User: What surface of calmodulin does this helical minibinder cover?
Target: MARKNLTTYLFVDIDLQRAEVREIFELFDKNSSGRVSVSELGTIVRALGLNPTEAEVIEMIKKVDLQGIGSFGLKQLEDLVKEKEKENNPNAFKELVDALRVFDSDKDGLLSAEEFKHAMMTMGEKMQEYEIDEIVNDSDLVQNKQIKIETFAQLIMNRV
Starting binder: SFLKKKIIRKAKRVAKYMHENGFISDEEYEKIIKDLEGSMQKMLEILEENAEKNPELAKELRKELIIIIIAYKFFAKKEEEENQ

Predicted structure:
Amino acid sequence: MARKNLTTYLFVDIDLQRAEVREIFELFDKNSSGRVSVSELGTIVRALGLNPTEAEVIEMIKKVDLQGIGSFGLKQLEDLVKEKEKENNPNAFKELVDALRVFDSDKDGLLSAEEFKHAMMTMGEKMQEYEIDEIVNDSDLVQNKQIKIETFAQLIMNRV
Amino acid sequence: SFLKKKIIRKAKRVAKYMHENGFISDEEYEKIIKDLEGSMQKMLEILEENAEKNPELAKELRKELIIIIIAYKFFAKKEEEENQ
Repeated sequence: MARKNLTTYLFVDIDLQRAEVREIFELFDKNSSGRVSVSELGTIVRALGLNPTEAEVIEMIKKVDLQGIGSFGLKQLEDLVKEKEKENNPNAFKELVDALRVFDSDKDGLLSAEEFKHAMMTMGEKMQEYEIDEIVNDSDLVQNKQIKIETFAQLIMNRV
Repeated sequence: SFLKKKIIRKAKRVAKYMHENGFISDEEYEKIIKDLEGSMQKMLEILEENAEKNPELAKELRKELIIIIIAYKFFAKKEEEENQ
């Protein structure tokens, strides 16, 4: 019997990523051998959202196939993706900070909480105020009616 | 854009989890996956309307989705300004 909160414990960002990695691995492991050819690695990592050059794919092949067998298993792919996500997070973080700075006309690294809420309620398809308040009120983001942009970007990056 | 790819991948994961846990039908899931960027607000509505099915999971998925939508709005605004 599943408990009411069991699915909450299964819903962590790491678990979602592992499930995606496994699903894509299984798509390429068509005979269910537990092994996929290294020739498929570039396609697989790009499907997982990485954007390596061909030179980087060659280095990845060396990492997942240390013995030169010509294939790799699910564990090797999981470890590779985890390593590459850690390397790529600074770039995504910088993109997000730059996007938030559009609203920082004073260039002091702070965003008015009121302006933030207004922007979320009016840009594109509008959000409801209570939806925004769930994020703003559930954290220590707002101090003196302001949000520190880098702190907010890090909070967002922890969840995407 | 690396940020956009992370946002879309996460939105896809949320949609898949909603489907596996009975929040959306096969037909709804197919429509959502074909246009994830245009479906994020609809996904949020579905979670709210169906929260009774699994209130704690709906609450957690809604938090994830709100953050994804916020990230996407800032990304889309910056991209719009760069193209002007």

Reply: It covers a hydrophobic patch around the target's F103, F116, M120 and M127, along with a flank rich in glutamates. The binder's fourth helix lies on the patch, while its first runs past target E95, E85, E20 and E23. All structures and binding outcomes here are computed, and none has been tested experimentally. Each variant is compared with the template, the best design up to that point.

User: Would Q to G at position 41 count as an affinity-maturing replacement?

Reply: No, predicted affinity stays flat. Binder Q41 rests against target E125 and hydrogen-bonds to its backbone. Glycine gives up the packing but makes a hydrogen bond to E125 through its own backbone, so the side chain seems dispensable. The template stays.

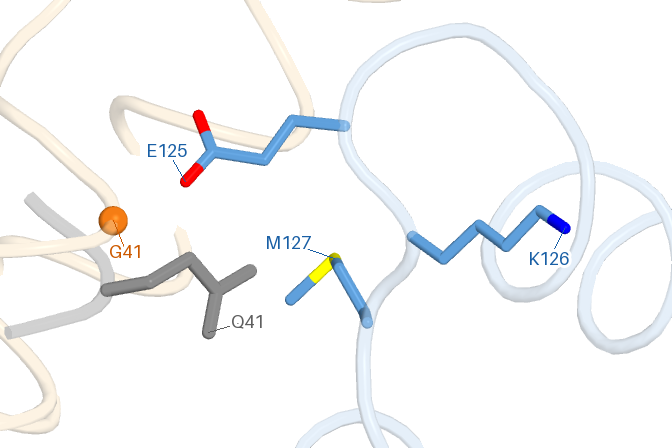
Q to G at position 41 near target E125, with the old side chain gray, the new one orange and target residues blue. Each close-up shows one of several predicted models, with close polar atoms joined by dashes; some don't hold up in repeat predictions, and the text doesn't count them.

User: Is the variant with F to L at position 75 worse at binding than the template?

Reply: No, they are predicted to be comparable. The phenylalanine only grazes target A99, and the leucine leans on E95 instead. This looks like a peripheral position, and F75 remains.

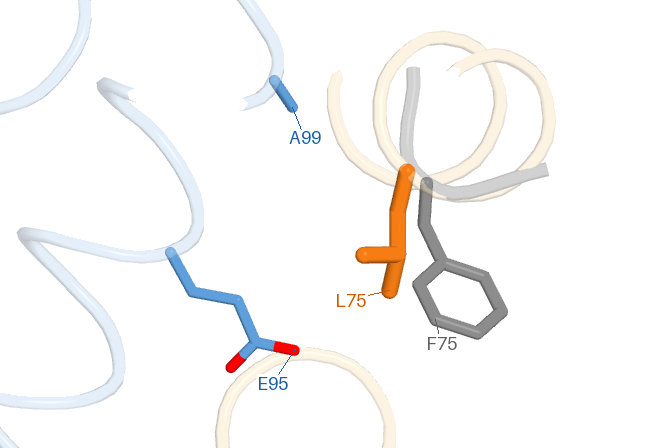
F to L at position 75, beside target E95 and A99.

User: If I order F to S at position 2, should I expect better or worse binding?

Reply: Worse; predicted binding drops. The phenylalanine lies against target N88 and A92. Serine keeps those contacts, touches N91 and hydrogen-bonds to the backbone of N88, so the contacts alone don't explain the drop. The larger ring may simply cover this surface better.

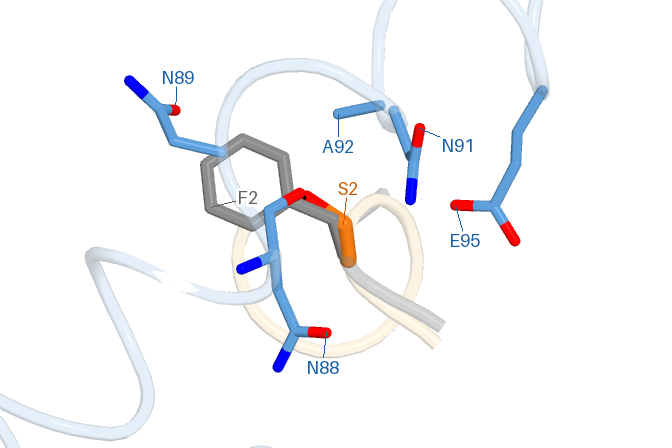
F to S at position 2 near target N88, N91 and A92, with the old binder overlaid on the new pose.

User: Does E to R at position 20 mature affinity?

Reply: Yes, predicted affinity improves. The binder's glutamate sits close to target E23, like charge against like, and arginine turns that likely repulsion into a salt bridge. Binder K16 meanwhile switches from target E23 to target E20, and binder R13 gains a bridge to target E85. This variant becomes the template.

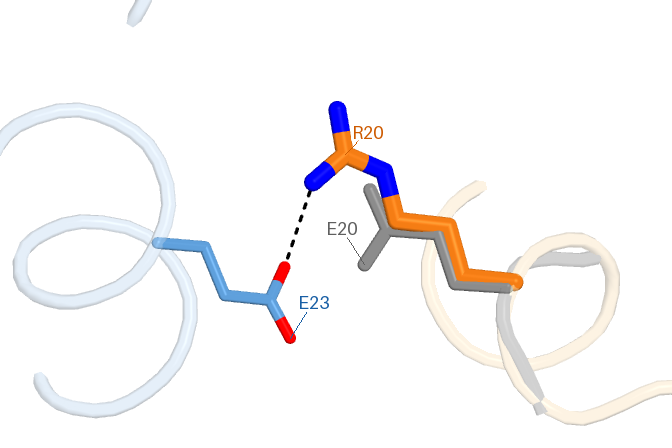
E to R at position 20 facing target E23, with the old binder overlaid on the new pose.

User: Take S to R at position 1, R to Y at 9, K to Y at 16 and E to F at 48. Is that variant worse?

Reply: Yes, far worse in the prediction. The binder loses S1's hydrogen bond to target E95, the bridges from R9 and K16 to target E85 and E20, and E48's hydrogen bond to target Y130. Its new Y9 and F48 find contacts, but the pose shifts. Removing two positive charges from an acidic surface plausibly hurts, though no replacement is isolated.

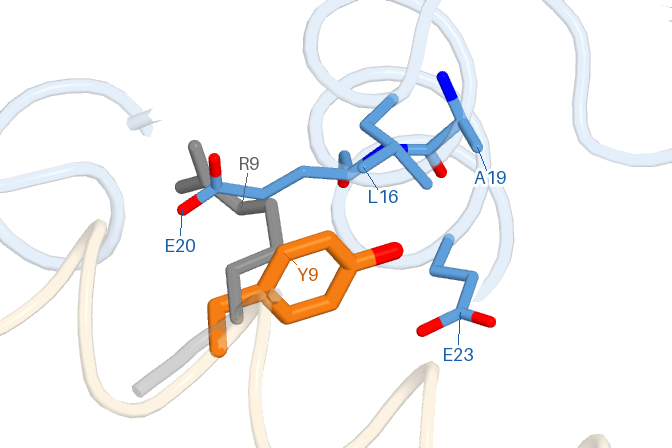
R to Y at position 9 near target E20 and E23, with the old binder overlaid on the new pose.

User: Does K to F at position 6 with L to A at 44 bind better or worse?

Reply: Worse; modelled binding falls. Binder K6 bridges to target E85, hydrogen-bonds to N89 and touches M157, whereas phenylalanine makes only nonpolar contacts, with M157 and V160. Alanine at 44 loses the leucine's contact with target E131. Either replacement could be responsible, and neither is kept.

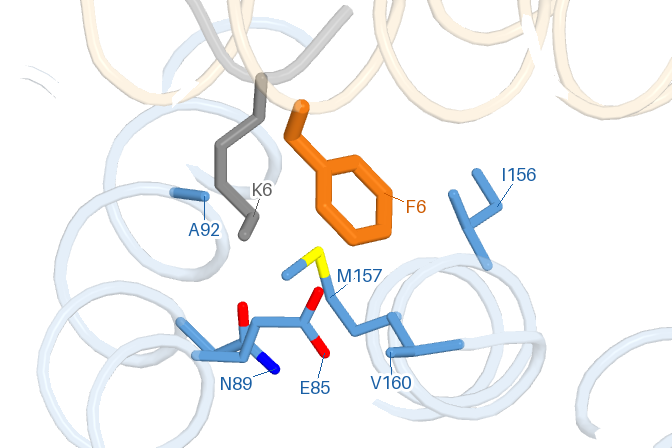
K to F at position 6, among target E85, N89, M157 and V160.

User: Would K to R at position 16 raise affinity?

Reply: No, it erodes predicted affinity. The lysine pairs with target E20, but the arginine pairs with target E23, and binder R20 loses its own bridge there. The two arginines may be competing for one carboxylate in this model.

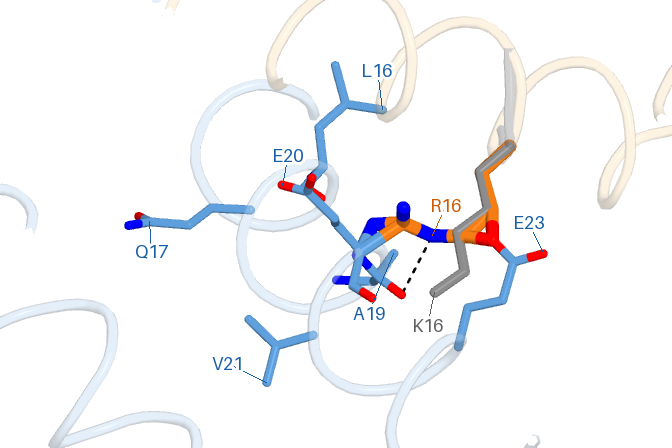
K to R at position 16 near target E20 and E23, with the old binder overlaid on the new pose.

User: Is K to R at position 16 together with F to L at 75 worse than the template?

Reply: No, the predictions are comparable. Here binder R16 pairs with target E20, as the lysine does, and L75 just brushes target A99. The arginine's choice of partner may matter, though how position 75 would influence it is unclear. The template is unchanged.

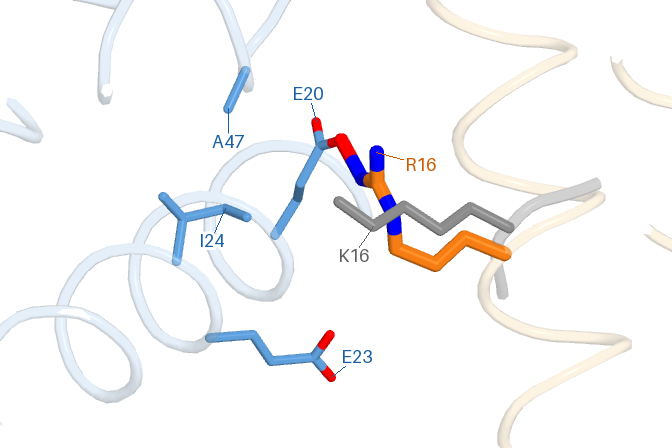
K to R at position 16, beside target E20 and E23.

User: Suppose I order L to R at position 3. Better or worse?

Reply: Worse; predicted binding drops sharply. The leucine nestles against target A92, E95 and L96, with its backbone hydrogen-bonded to E95. Arginine gains a salt bridge to E95 but loses that hydrogen bond and the L96 contact. The pose shifts, and binder S1 and F2 lose contacts too. The leucine's nonpolar fit probably anchors this end of the helix.

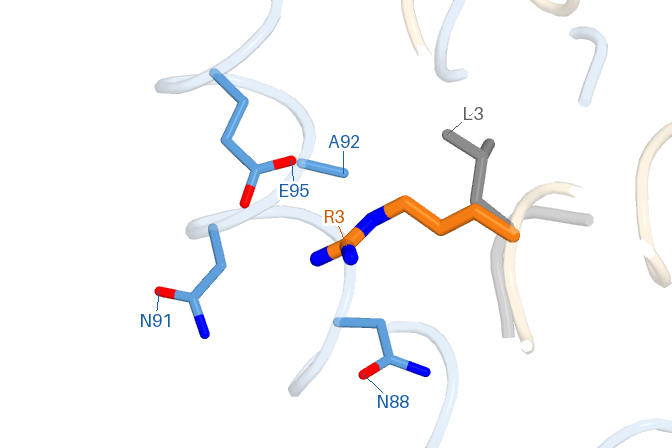
L to R at position 3 near target A92 and E95, with the old binder overlaid on the new pose.

User: Do F to Y at position 2, K to R at 16, E to K at 64 and F to A at 74 together mature affinity?

Reply: Yes, computed affinity rises, and all four enter the template. Binder Y2 keeps the ring's contacts and adds packing on target E95, while R16 bridges to target E20. Binder K64 gives up a bridge to target R159 but reaches L16 and V160. Alanine at 74 largely vacates the hydrophobic patch, so that ring is evidently not essential here. The credit can't be divided among the four.

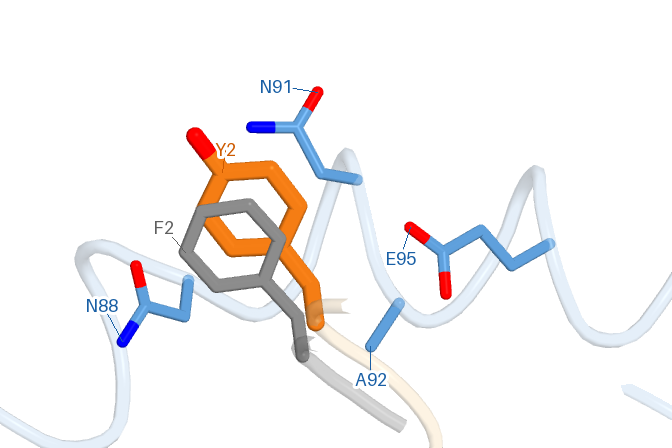
F to Y at position 2, against target N88, N91, A92 and E95.

User: Is a variant with L to K at position 3, K to S at 10, R to K at 13 and K to E at 64 worse?

Reply: Yes, it is predicted to be far worse. Binder K3 bridges to target E95 but loses L96, echoing the arginine there. Binder S10 and K13 both lose bridges to target E85, and K13 trades target E20 for D13. Binder E64 lets go of target L16 and V160. Any of these losses could contribute.

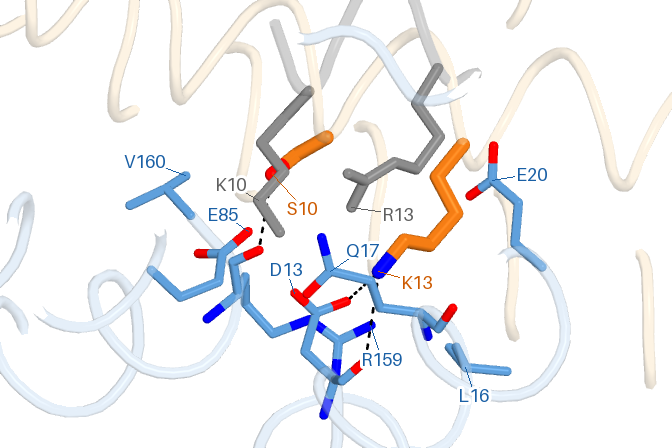
R to K at position 13 and K to S at 10, near target D13, E20, E85 and V160.

User: What about Y to R at position 2, R to I at 16, I to P at 70 and E to W at 81: better or worse?

Reply: Much worse, by prediction. Binder R2 hardly meets the target, I16 cannot bridge to target E20, and W81 finds no lasting partner. Binder P70 still touches the hydrophobic patch, but proline lacks the amide hydrogen that a helix needs and may strain this one. The individual effects are unresolved.

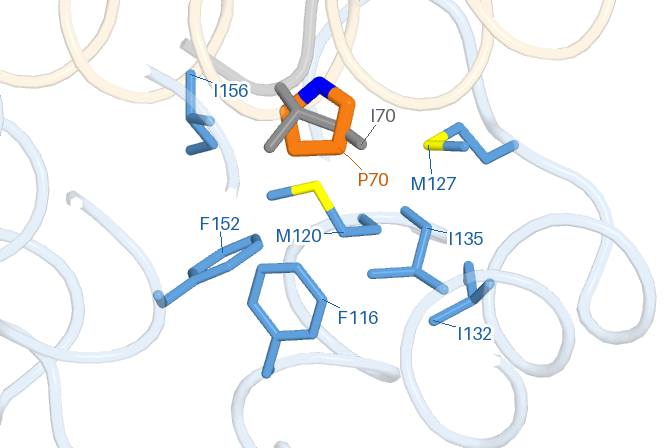
I to P at position 70, among target F116, M120, M127 and I135.

User: Would L to N at position 3, R to N at 62, I to A at 67 and A to P at 71 mature affinity?

Reply: No, predicted affinity erodes severely, and the binder has no reliable placement, so new contacts can't be read. The replacements remove side chains that meet target L96, E134, I135 and I156, and put a proline in the fourth helix. Lost anchors and a distorted helix are both plausible causes.

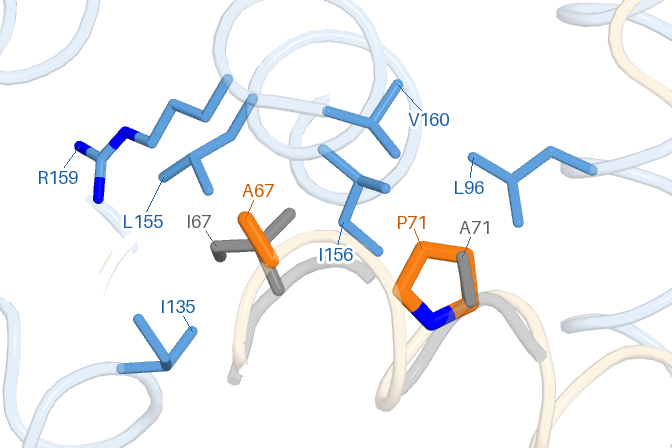
I to A at position 67 and A to P at 71 near target L96, I135 and I156, with the variant overlaid on the earlier pose.

User: Is I to L at position 67 worse than the template?

Reply: No, they are modelled as comparable. Leucine keeps the isoleucine's contacts with target I135, I156, R159 and V160 and adds L155. The site seems to accept either aliphatic shape, and I67 stays.

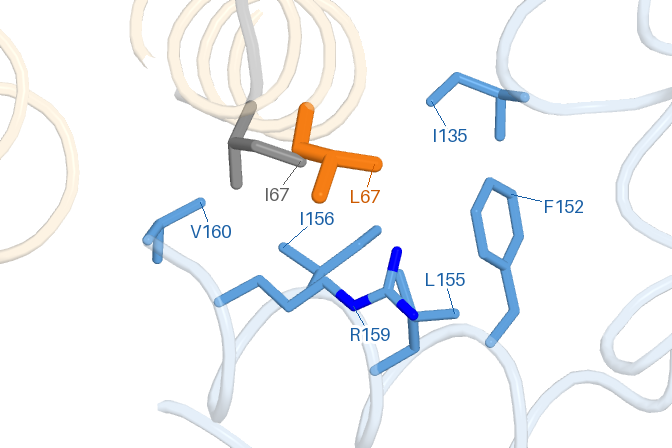
I to L at position 67, among target I135, L155, I156 and V160.

User: If I order K to F at position 6 with N to K at 21, is binding better or worse?

Reply: Better; predicted binding improves, and both join the template. Binder F6 trades the lysine's polar bonds for packing on target A92, while keeping M157 and V160. Binder K21 bridges to target E23, where the asparagine has no steady partner. Since F6 also appears in a weaker variant, the new bridge is a tempting explanation, but the templates differ and neither replacement is tried alone.

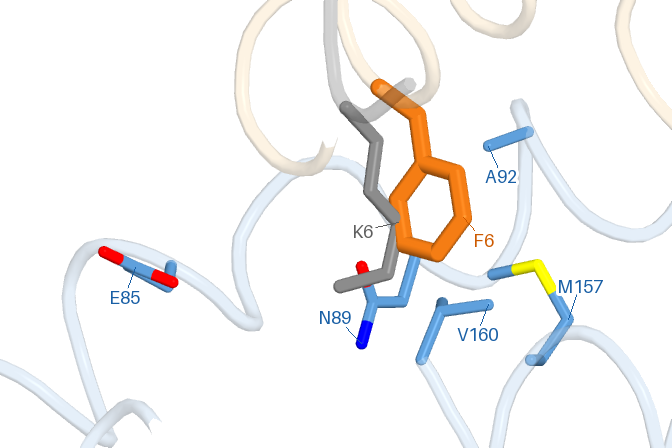
K to F at position 6, near target A92, M157 and V160.

User: Is R to K at position 62 with I to L at 67 affinity-maturing?

Reply: No, predicted affinity declines. Binder R62 bridges to target E134, and the shorter lysine holds no steady contact. Leucine at 67 packs as before, when it is neutral alone on the previous template, so the lost bridge is the likelier cause.

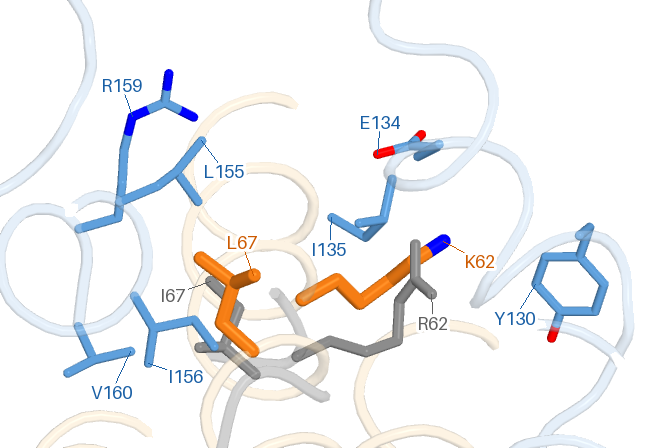
I to L at position 67 and R to K at 62, near target E134, I135 and I156.

User: Is L to K at position 44 with L to E at 57 worse than the template?

Reply: Yes, it is predicted to be worse. Both leucines have little contact with the target. Binder K44 gains a bridge to target E131 and binder E57 touches target I14, which doesn't explain the decline. Contacts made by binder Y2, R9 and Y17 slip, perhaps because the leucines support the binder's own fold.

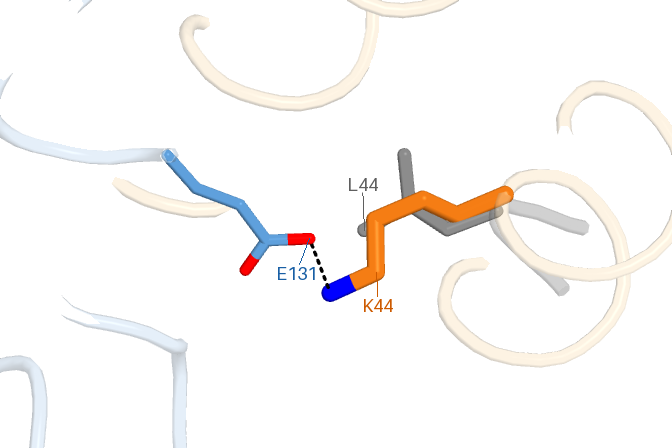
L to K at position 44, beside target E131.

User: Which design comes out best, and what does this target want?

Reply: The best is the template that gains F6 and K21, predicted to bind far better than the start. It also carries Y2, R16, R20, K64 and A74.
Final binder: SYLKKFIIRKAKRVARYMHRKGFISDEEYEKIIKDLEGSMQKMLEILEENAEKNPELAKELRKKLIIIIIAYKAFAKKEEEENQ

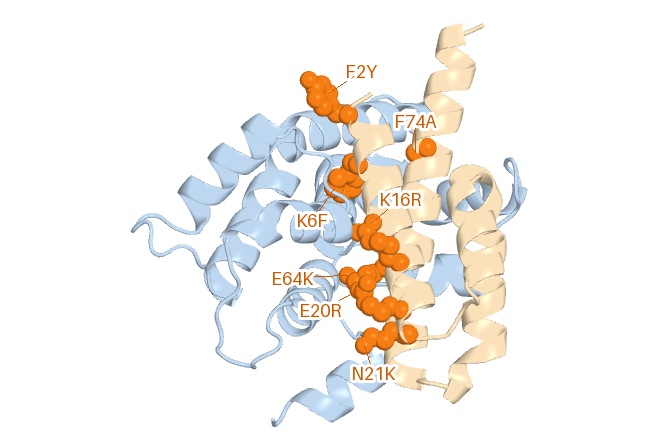
The final complex, with the target pale blue, the binder pale orange and side chains that differ from the start as orange spheres.

The predictions favor an aromatic ring at binder position 2 and leucine at 3, against the target's N88 to L96 stretch. Along the first helix they favor positive charges: binder positions 9, 10, 13, 16, 20 and 21 face target E85, E20 and E23. Reversing the charge at 20 is the one gain isolated to a single replacement.

On the fourth helix, the favored designs keep aliphatic side chains at 66, 67 and 70 against the target's hydrophobic surface, K73 and K77 along its methionines, and arginine at 62 for target E134. Positions 41 and 75 look tolerant, and 74 can be small.

The predictions argue against an acid facing target E23, serine at binder position 2 and a charge at 3, even one that forms a salt bridge. Prolines in the fourth helix and replacements of L44 also look risky, although these appear only in combinations.